# Substitutions in a helical minibinder against a DUF4157 protein

The target is a DUF4157 domain-containing protein from a Poribacteria bacterium, possibly a single domain of it. All structures and binding outcomes here are computed predictions, not measurements.

Target sequence: MLSIRHWKPLFIQHQPILICLSYLAPIEIHAITLGPIVFSRNKIGAVTKNHESIHFQQYLETLFIGFLLVYLWDWLMGLFKYRDGRKAYFSIRTEQEAYRHQQDLTYLQTGRRRWTWLKE

Starting binder, 66 residues: SEAARRMAITYLTLELGFLKFMQAIGKTIVAEDPNMSGEELAEAEEAFEFMDEMKDDLQDMIDALN

This is the structural model for those sequences.
Amino acid sequence: MLSIRHWKPLFIQHQPILICLSYLAPIEIHAITLGPIVFSRNKIGAVTKNHESIHFQQYLETLFIGFLLVYLWDWLMGLFKYRDGRKAYFSIRTEQEAYRHQQDLTYLQTGRRRWTWLKE
Amino acid sequence: SEAARRMAITYLTLELGFLKFMQAIGKTIVAEDPNMSGEELAEAEEAFEFMDEMKDDLQDMIDALN
């Protein structure tokens, strides 16, 4: 994948898909990155946009399907360890990277190292 | 190894299919959304171009392994 600096995910406001996904999740989902597309219920601010853009880079690192596999594995291990869906969610390594750096709006340009979430 | 090559081809083919599927979904939603601004449509078109580049790169990798 060449020139990933210029690659950005598609941001779409589409409430129906998020409402459906929220029925499947233990929490209400307001924005989610699914491969090359970020779905949101409403217009999202810079912090949330950065959070989801971090996930897009993680998708690129794992060739998309790999991200889903790692995400599911971490969530299941968190469920085993914590027996709580919310705690399991916050234990997911890719989410930990995103939450840690979402406030740094320059993170993706200057500060992010590839595969940083593996160290979580 | 031959097994690693076959697994890589299979995985890349699945990735290409996933990306095609997601792009089709995105185009359908964008085409049906009456509330998108001109700027939002331009950003969507740029993103679809990136997806086209990713699909081409995945196909090139598959071709190189065959």

The binder meets the target with two helices. On helix 1, Y11 and E15 hydrogen-bond to the target's backbone between T62 and G66. Binder F18, L19 and M22 cover a hydrophobic patch around target P36 and F64, while binder I29 reaches target I12, H14 and F39.

On helix 2, A47, F48 and M51 gather around target L10, and binder F50, E53 and M54 meet target W7. Each step makes substitutions in the parent, meaning the best binder so far.

## Step 1: E15I/I29M

Relative to the parent, E15I/I29M weakens the predicted association and is dropped. The complex cannot be modelled reliably. Isoleucine cannot make the side-chain hydrogen bond that joins binder E15 to the backbone of target I65, a plausible cost, though I29M may contribute.

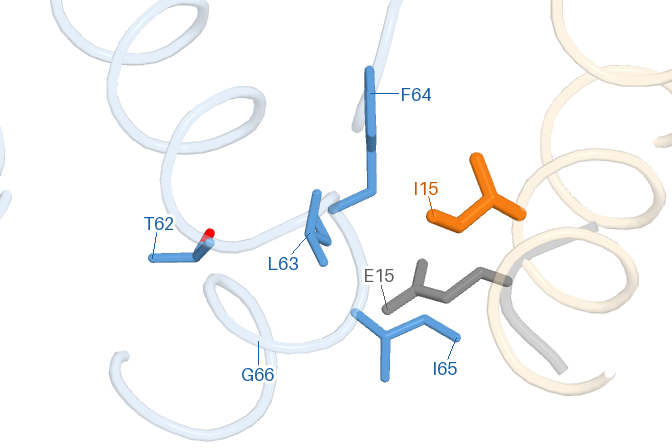
Binder E15I beside target T62 to G66, with the old side chain gray, the new one orange and target residues blue. In every panel, a dashed line is a polar contact in that particular model; the description keeps to bonds found in a majority of the models.

## Step 2: L14F/M22D

With L14F/M22D, the target is expected to be held far more weakly, so the parent stays. Binder L14 only grazes target I65, whereas M22 lies against target L34, P36, I37 and F39. Burying a charge there is probably costly, but without a dependable structure its effect cannot be told from that of L14F.

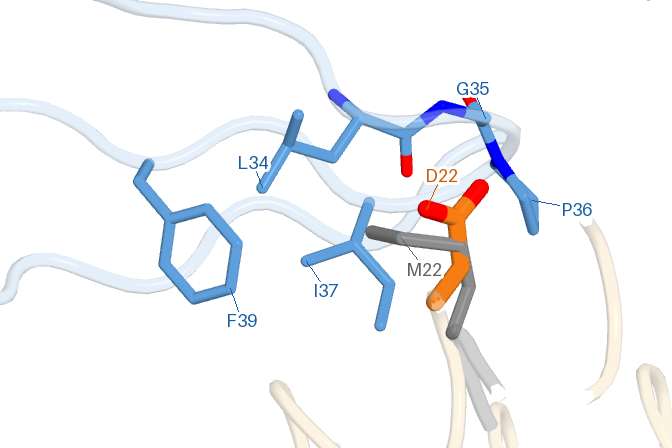
Binder M22D with target L34, P36, I37 and F39.

## Step 3: E15Y/M61L

E15Y/M61L likely makes a much looser binder, with no trustworthy predicted placement, and is discarded. A bulky tyrosine may not fit where binder E15 meets the backbone of target I65. Binder M61 only brushes target M1, although its share is not tested separately.

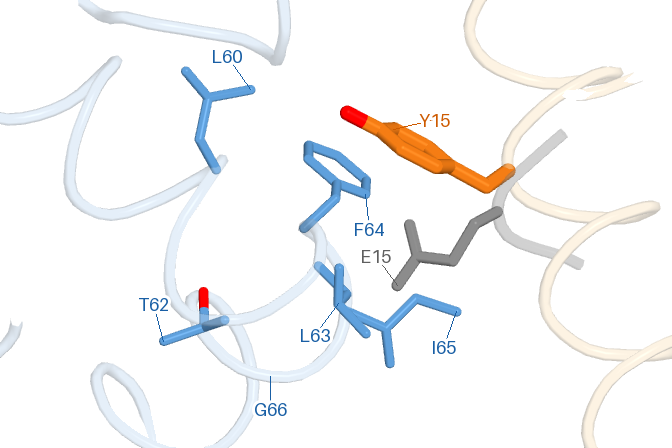
Binder E15Y with target L60 and T62 to G66.

## Step 4: F18A/F48M

F18A/F48M greatly weakens the modelled association and is not kept. The new binding geometry is uncertain. Alanine removes the ring covering target G35, F64 and I65, and methionine replaces the one against target L10. Either could cost hydrophobic packing.

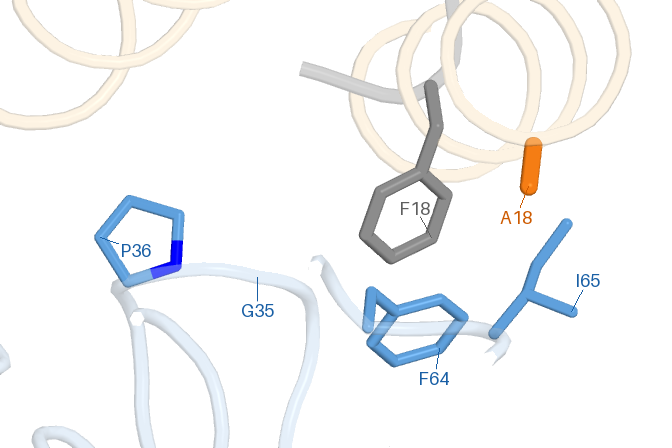
Binder F18A with target G35, P36, F64 and I65.

## Step 5: L19V/F50D

With L19V/F50D, the target is predicted to be held more tightly, and this becomes the parent. Binder position 19 trades target P36 for F64. Binder D50 gives up the phenylalanine's contact with target H6, stays against W7 and hydrogen-bonds to the backbone of K8. Binder M54 also gains target P36 and F56. The gain could come from the new polar anchor, the repacking or both.

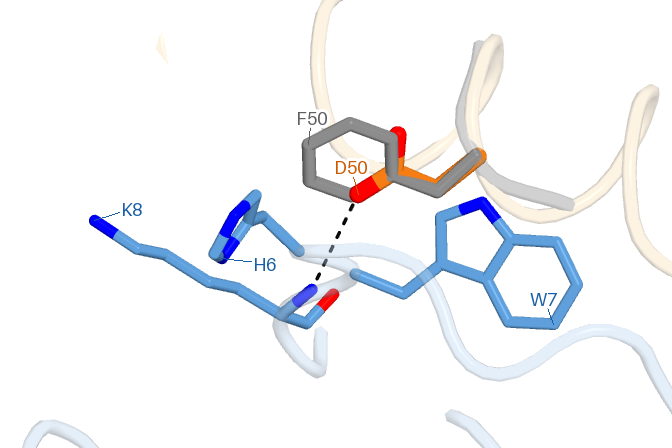
Binder F50D with target H6, W7 and K8.

## Step 6: L41K

L41K is predicted to make the binder neither tighter nor looser, and the parent stands. Neither leucine nor lysine at this helix 2 position consistently reaches the target, which probably explains why the charge is tolerated.

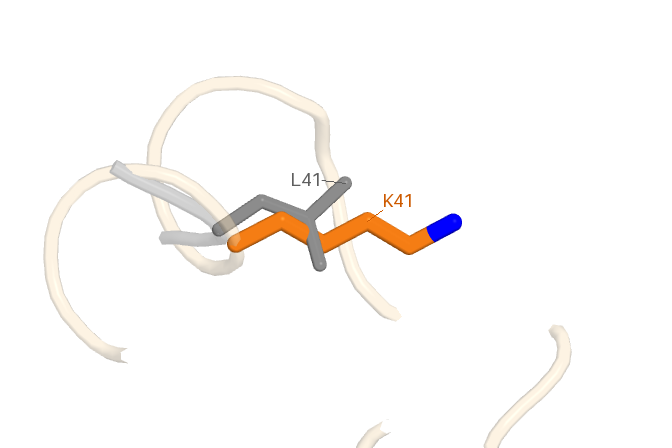
Binder L41K, with no target residue near enough to draw.

## Step 7: I29R/D50P

Relative to the parent, I29R/D50P sharply weakens the predicted association and is rejected. No reliable complex emerges. Arginine puts a long, charged chain where isoleucine meets target I12 and H14. Proline cannot keep the aspartate's bond to target K8 and may distort helix 2, so both are suspect.

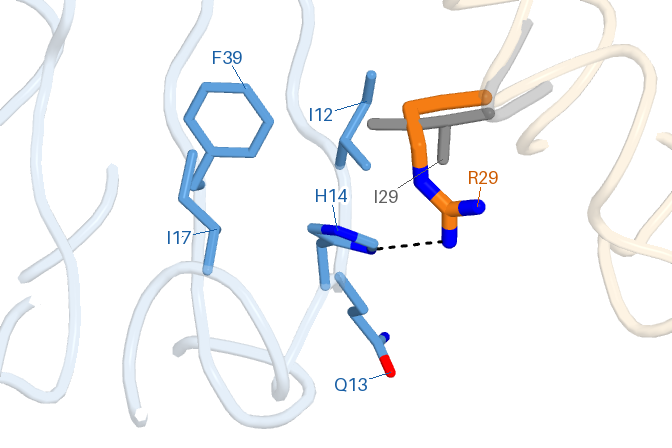
Binder I29R with target I12, H14, I17 and F39.

## Step 8: A8G/L41K

With A8G/L41K, the target is expected to be held about equally tightly, so neither is adopted here. Both positions lack lasting target contact before and after. Elsewhere, binder F18 picks up target L68 and binder I29 picks up target F39, without evident benefit.

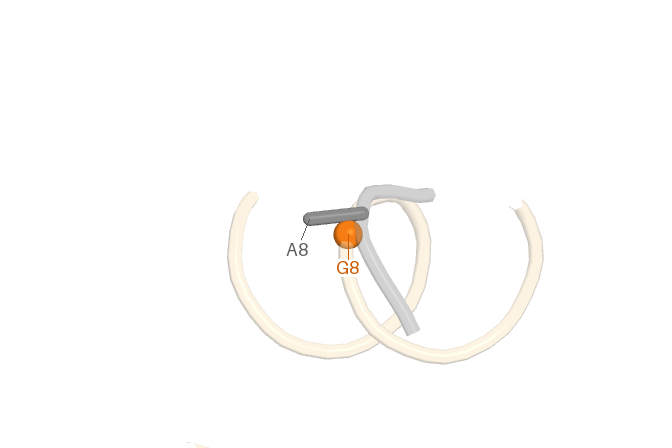
Binder A8G, with no target residue within drawing range.

## Step 9: E53V/M54F

E53V/M54F gives a far looser binder in the prediction and is dropped. Valine loses the glutamate's salt bridge to target R5 and hydrogen bond to W7. Binder F54 keeps target W7 but exchanges P36 and F56 for L2 and F64. Binder D50 also loses its bond to target K8, and binder M51 leaves target L10, suggesting that helix 2 sits differently.

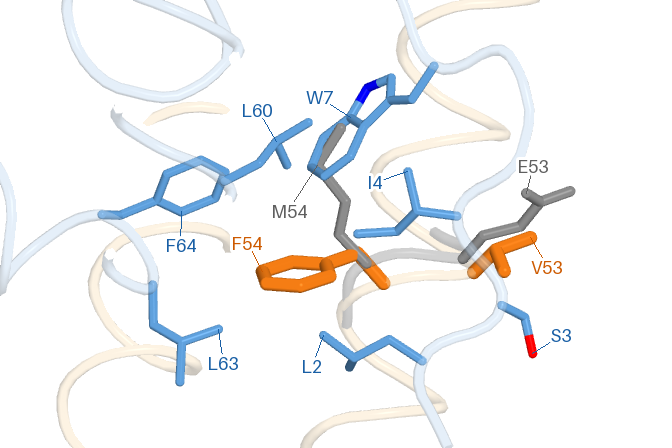
Binder E53V/M54F with target residues including L2, W7, L63 and F64.

## Step 10: E15D

E15D strengthens the predicted association and is carried forward. Like glutamate, aspartate touches target L63, F64 and I65 and hydrogen-bonds to the I65 backbone. Binder Y11 now also rests against target G66, while binder M61 leaves target M1. The contacts barely explain the gain; perhaps the shorter chain sacrifices less flexibility in making the same bond.

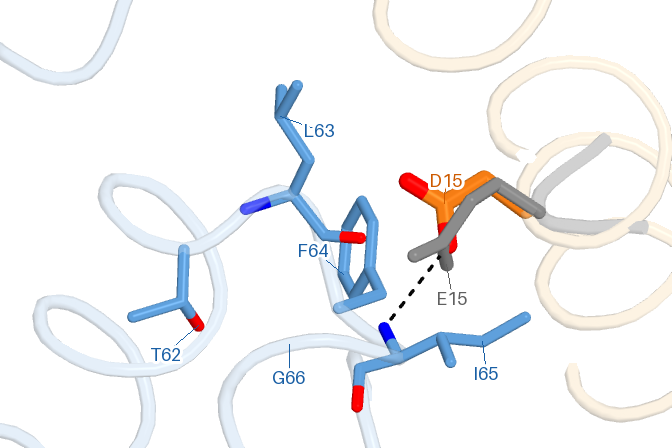
Binder E15D with target T62 to G66.

## Step 11: N35E

With N35E, the modelled hold on the target is about the same, and the parent is retained. This binder loop position stays clear of the interface with either side chain. Elsewhere, binder E53 gains a salt bridge to target R5 and binder I29 loses target I12.

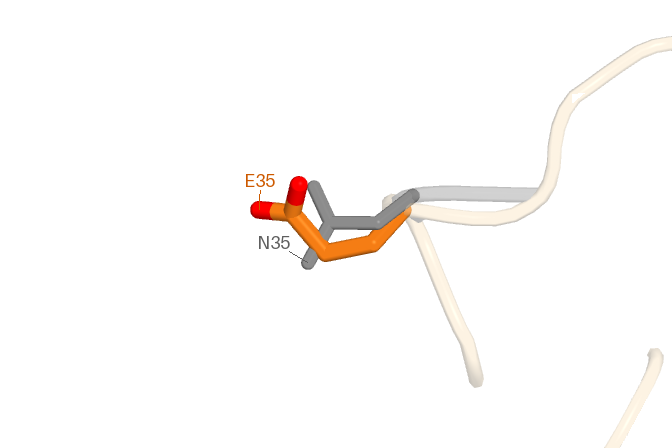
Binder N35E, with no target residue close enough to show.

## Step 12: E53H

E53H likely leaves predicted binding neither tighter nor looser and is not adopted. Histidine still leans on target W7 but lacks the glutamate's hydrogen bond, which suggests that this bond adds little.

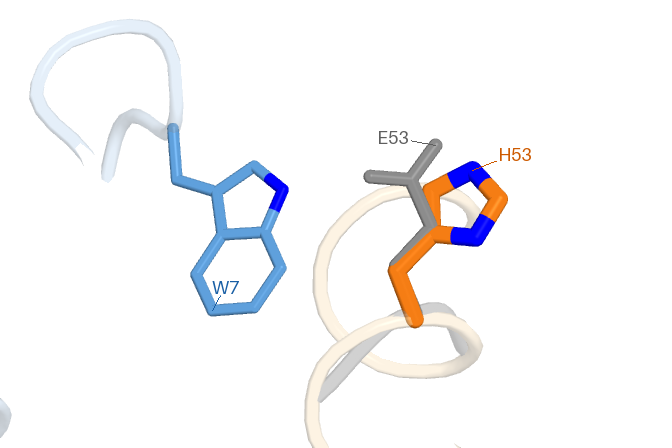
Binder E53H with target W7.

## Step 13: E53D

E53D does not appreciably alter the computed association, so the parent stays. Aspartate likewise keeps contact with target W7 without the hydrogen bond. Several polar side chains appear to serve here.

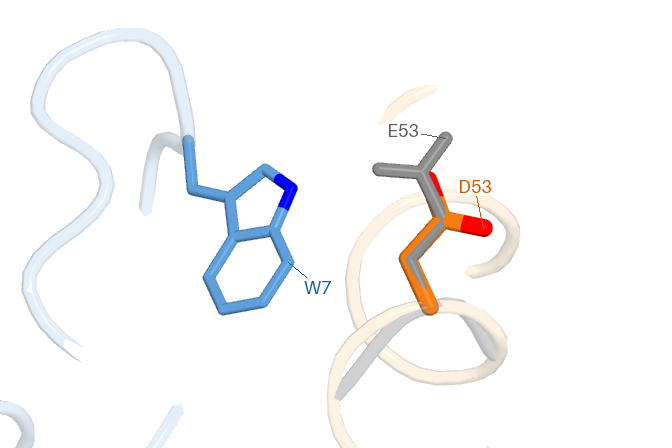
Binder E53D with target W7.

## Step 14: I29T/M54Y

With I29T/M54Y, the target is predicted to be held more weakly, and the pair is discarded. Threonine preserves contact with target I12 and H14. Tyrosine keeps target W7 but moves from P36 and F56 to L63 and F64. Binder D50 loses its bond to target K8, and binder M51 loses target L10 and I37. The resemblance to step 9 suggests that a ring at position 54 unsettles helix 2, though neither step isolates it.

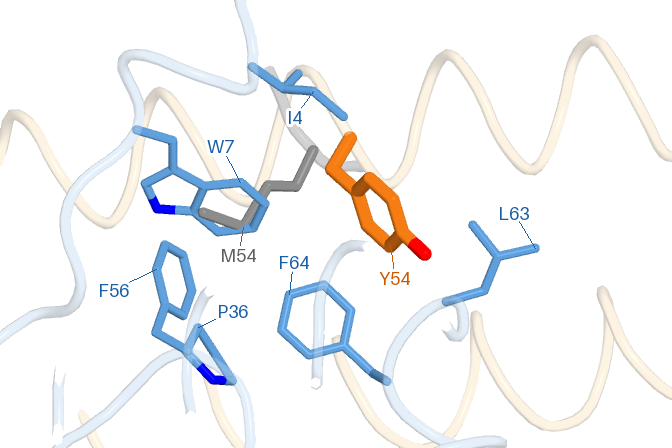
Binder M54Y with target W7, P36, F56, L63 and F64.

## Step 15: A8G/Y11R

A8G/Y11R is predicted to make a tighter binder, and both enter the parent. Binder position 8 remains off the interface. Arginine keeps the tyrosine's hydrogen bonds to the backbone of target T62 and L63 and its contact with I65, but releases G66. Binder F18, L58 and M61 gain target Y59, F64 and M1 respectively, while binder D15 loses target F64.

A8G made little difference in step 8, so Y11R is the likelier cause. Its flexible, positively charged hydrogen-bond donor may suit exposed backbone carbonyls.

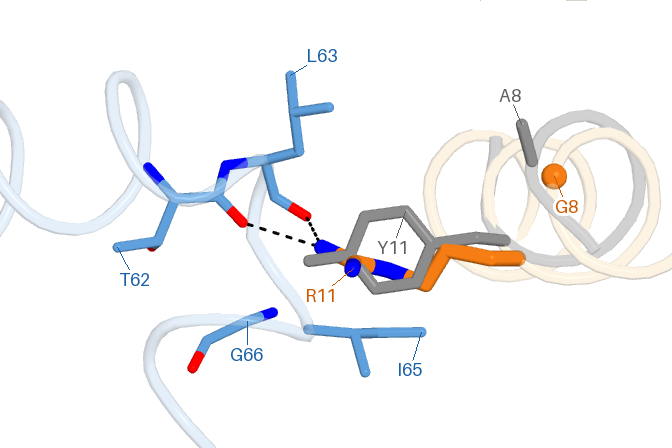
Binder A8G/Y11R with target T62, L63, I65 and G66.

## Step 16: R11A/E53D

Relative to the parent, R11A/E53D weakens the predicted association and is not kept. Alanine loses the backbone bonds to target T62 and L63 and scarcely reaches I65, and binder F18 loses target Y59 and L68. Binder D53 still touches target W7, as it did without penalty in step 13, which points to the missing arginine.

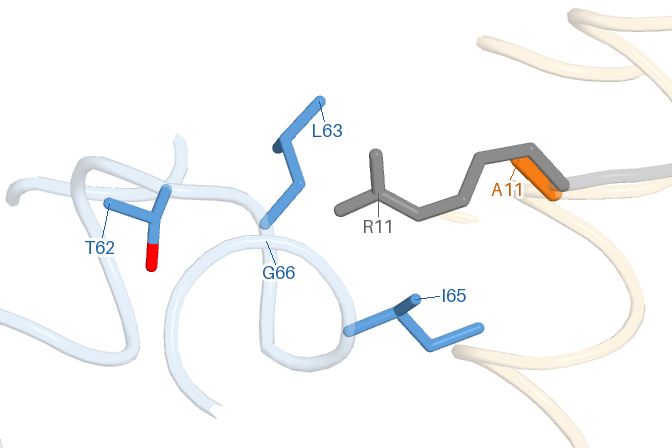
Binder R11A with target T62, L63, I65 and G66.

## Step 17: G26M/E53L

With G26M/E53L, the target is expected to be held much more weakly, and the parent stands. The binder cannot be placed with confidence. Its G26 lies just within reach of target I12 and I37, so a methionine may collide with them. Losing the polar side chain beside target W7 could also matter.

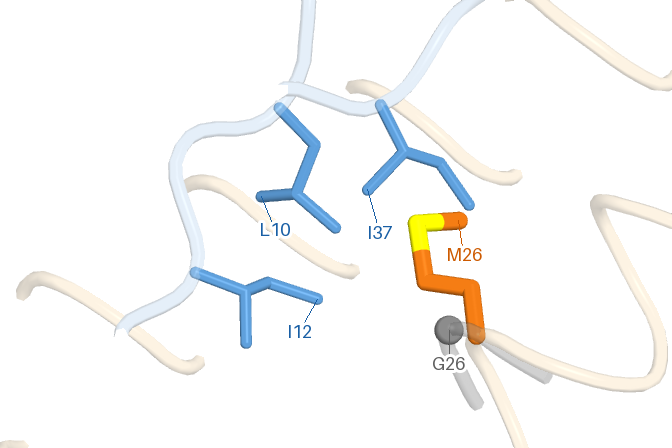
Binder G26M with target L10, I12 and I37.

## Step 18: G26I/M54L

G26I/M54L yields a far looser binder in the prediction, with no dependable structure, and is rejected. Crowding at binder position 26 is again plausible. Branched leucine may also fail to follow methionine's path among target W7, P36, F56 and F64.

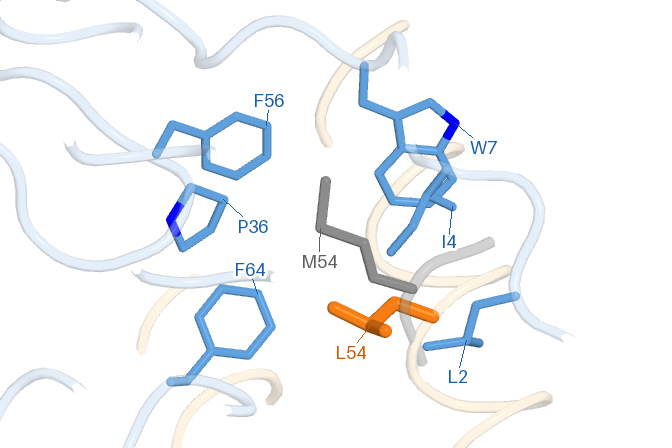
Binder M54L with target W7, P36, F56 and F64.

## Step 19: D15S/N35E

D15S/N35E leaves the modelled association about unchanged and is not adopted. Serine hydrogen-bonds to the backbone of target L63 and I65, while binder E35 stays off the interface. Binder R11 and D50 lose their bonds to target L63 and K8 respectively, without clear cost. A short hydrogen-bonding side chain seems to matter more at position 15 than a charge.

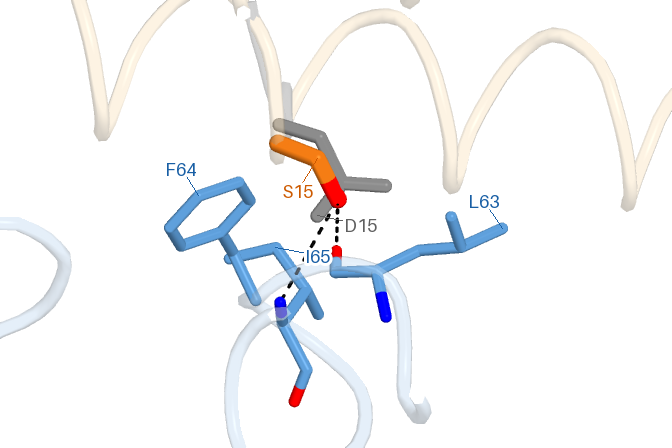
Binder D15S with target L63, F64 and I65.

## The resulting design

The best design is the parent from step 15, carrying A8G/Y11R/E15D/L19V/F50D. It is predicted to bind far better than the start, with a confidently modelled interface.

Final binder: SEAARRMGITRLTLDLGFVKFMQAIGKTIVAEDPNMSGEELAEAEEAFEDMDEMKDDLQDMIDALN

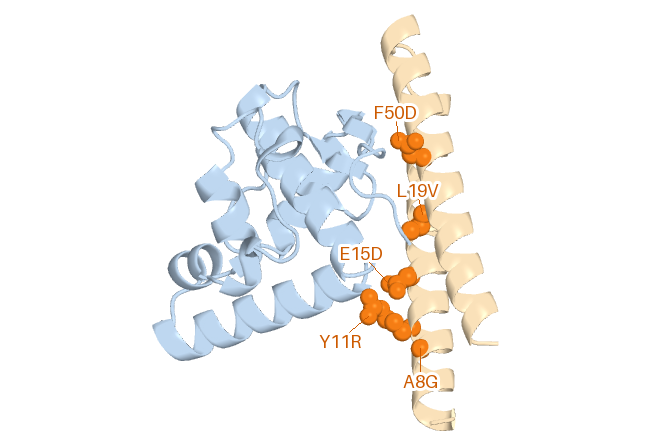
The final complex, with the target pale blue, the binder pale orange and side chains that differ from the start as orange spheres.

## What this target wants from a binder

The predictions favor a hydrophobic center flanked by polar side chains that bond to the target's backbone. In the center, binder F18, V19, M22, M51 and M54 cover the surface around target P36 and F64. Binder A47 and F48 extend this to target L10, and binder I29 to target I12, H14 and F39.

Along the backbone of target T62 to I65, the predictions favor arginine at binder position 11 and a short polar residue, aspartate or serine, at 15. Near target W7 and K8, they favor binder D50, introduced together with V19. Binder position 53 accepts glutamate, aspartate or histidine, and positions 8, 35 and 41 tolerate the substitutions tried.

The changes to avoid all come from paired substitutions, so individual blame is uncertain. Predicted binding falls in binders with alanine at 11 or 18, isoleucine or tyrosine at 15, a charge at 22 or 29, or bulk in place of G26. On helix 2, it falls with proline at 50, valine or leucine at 53, or an aromatic or branched replacement for the flexible methionine at 54.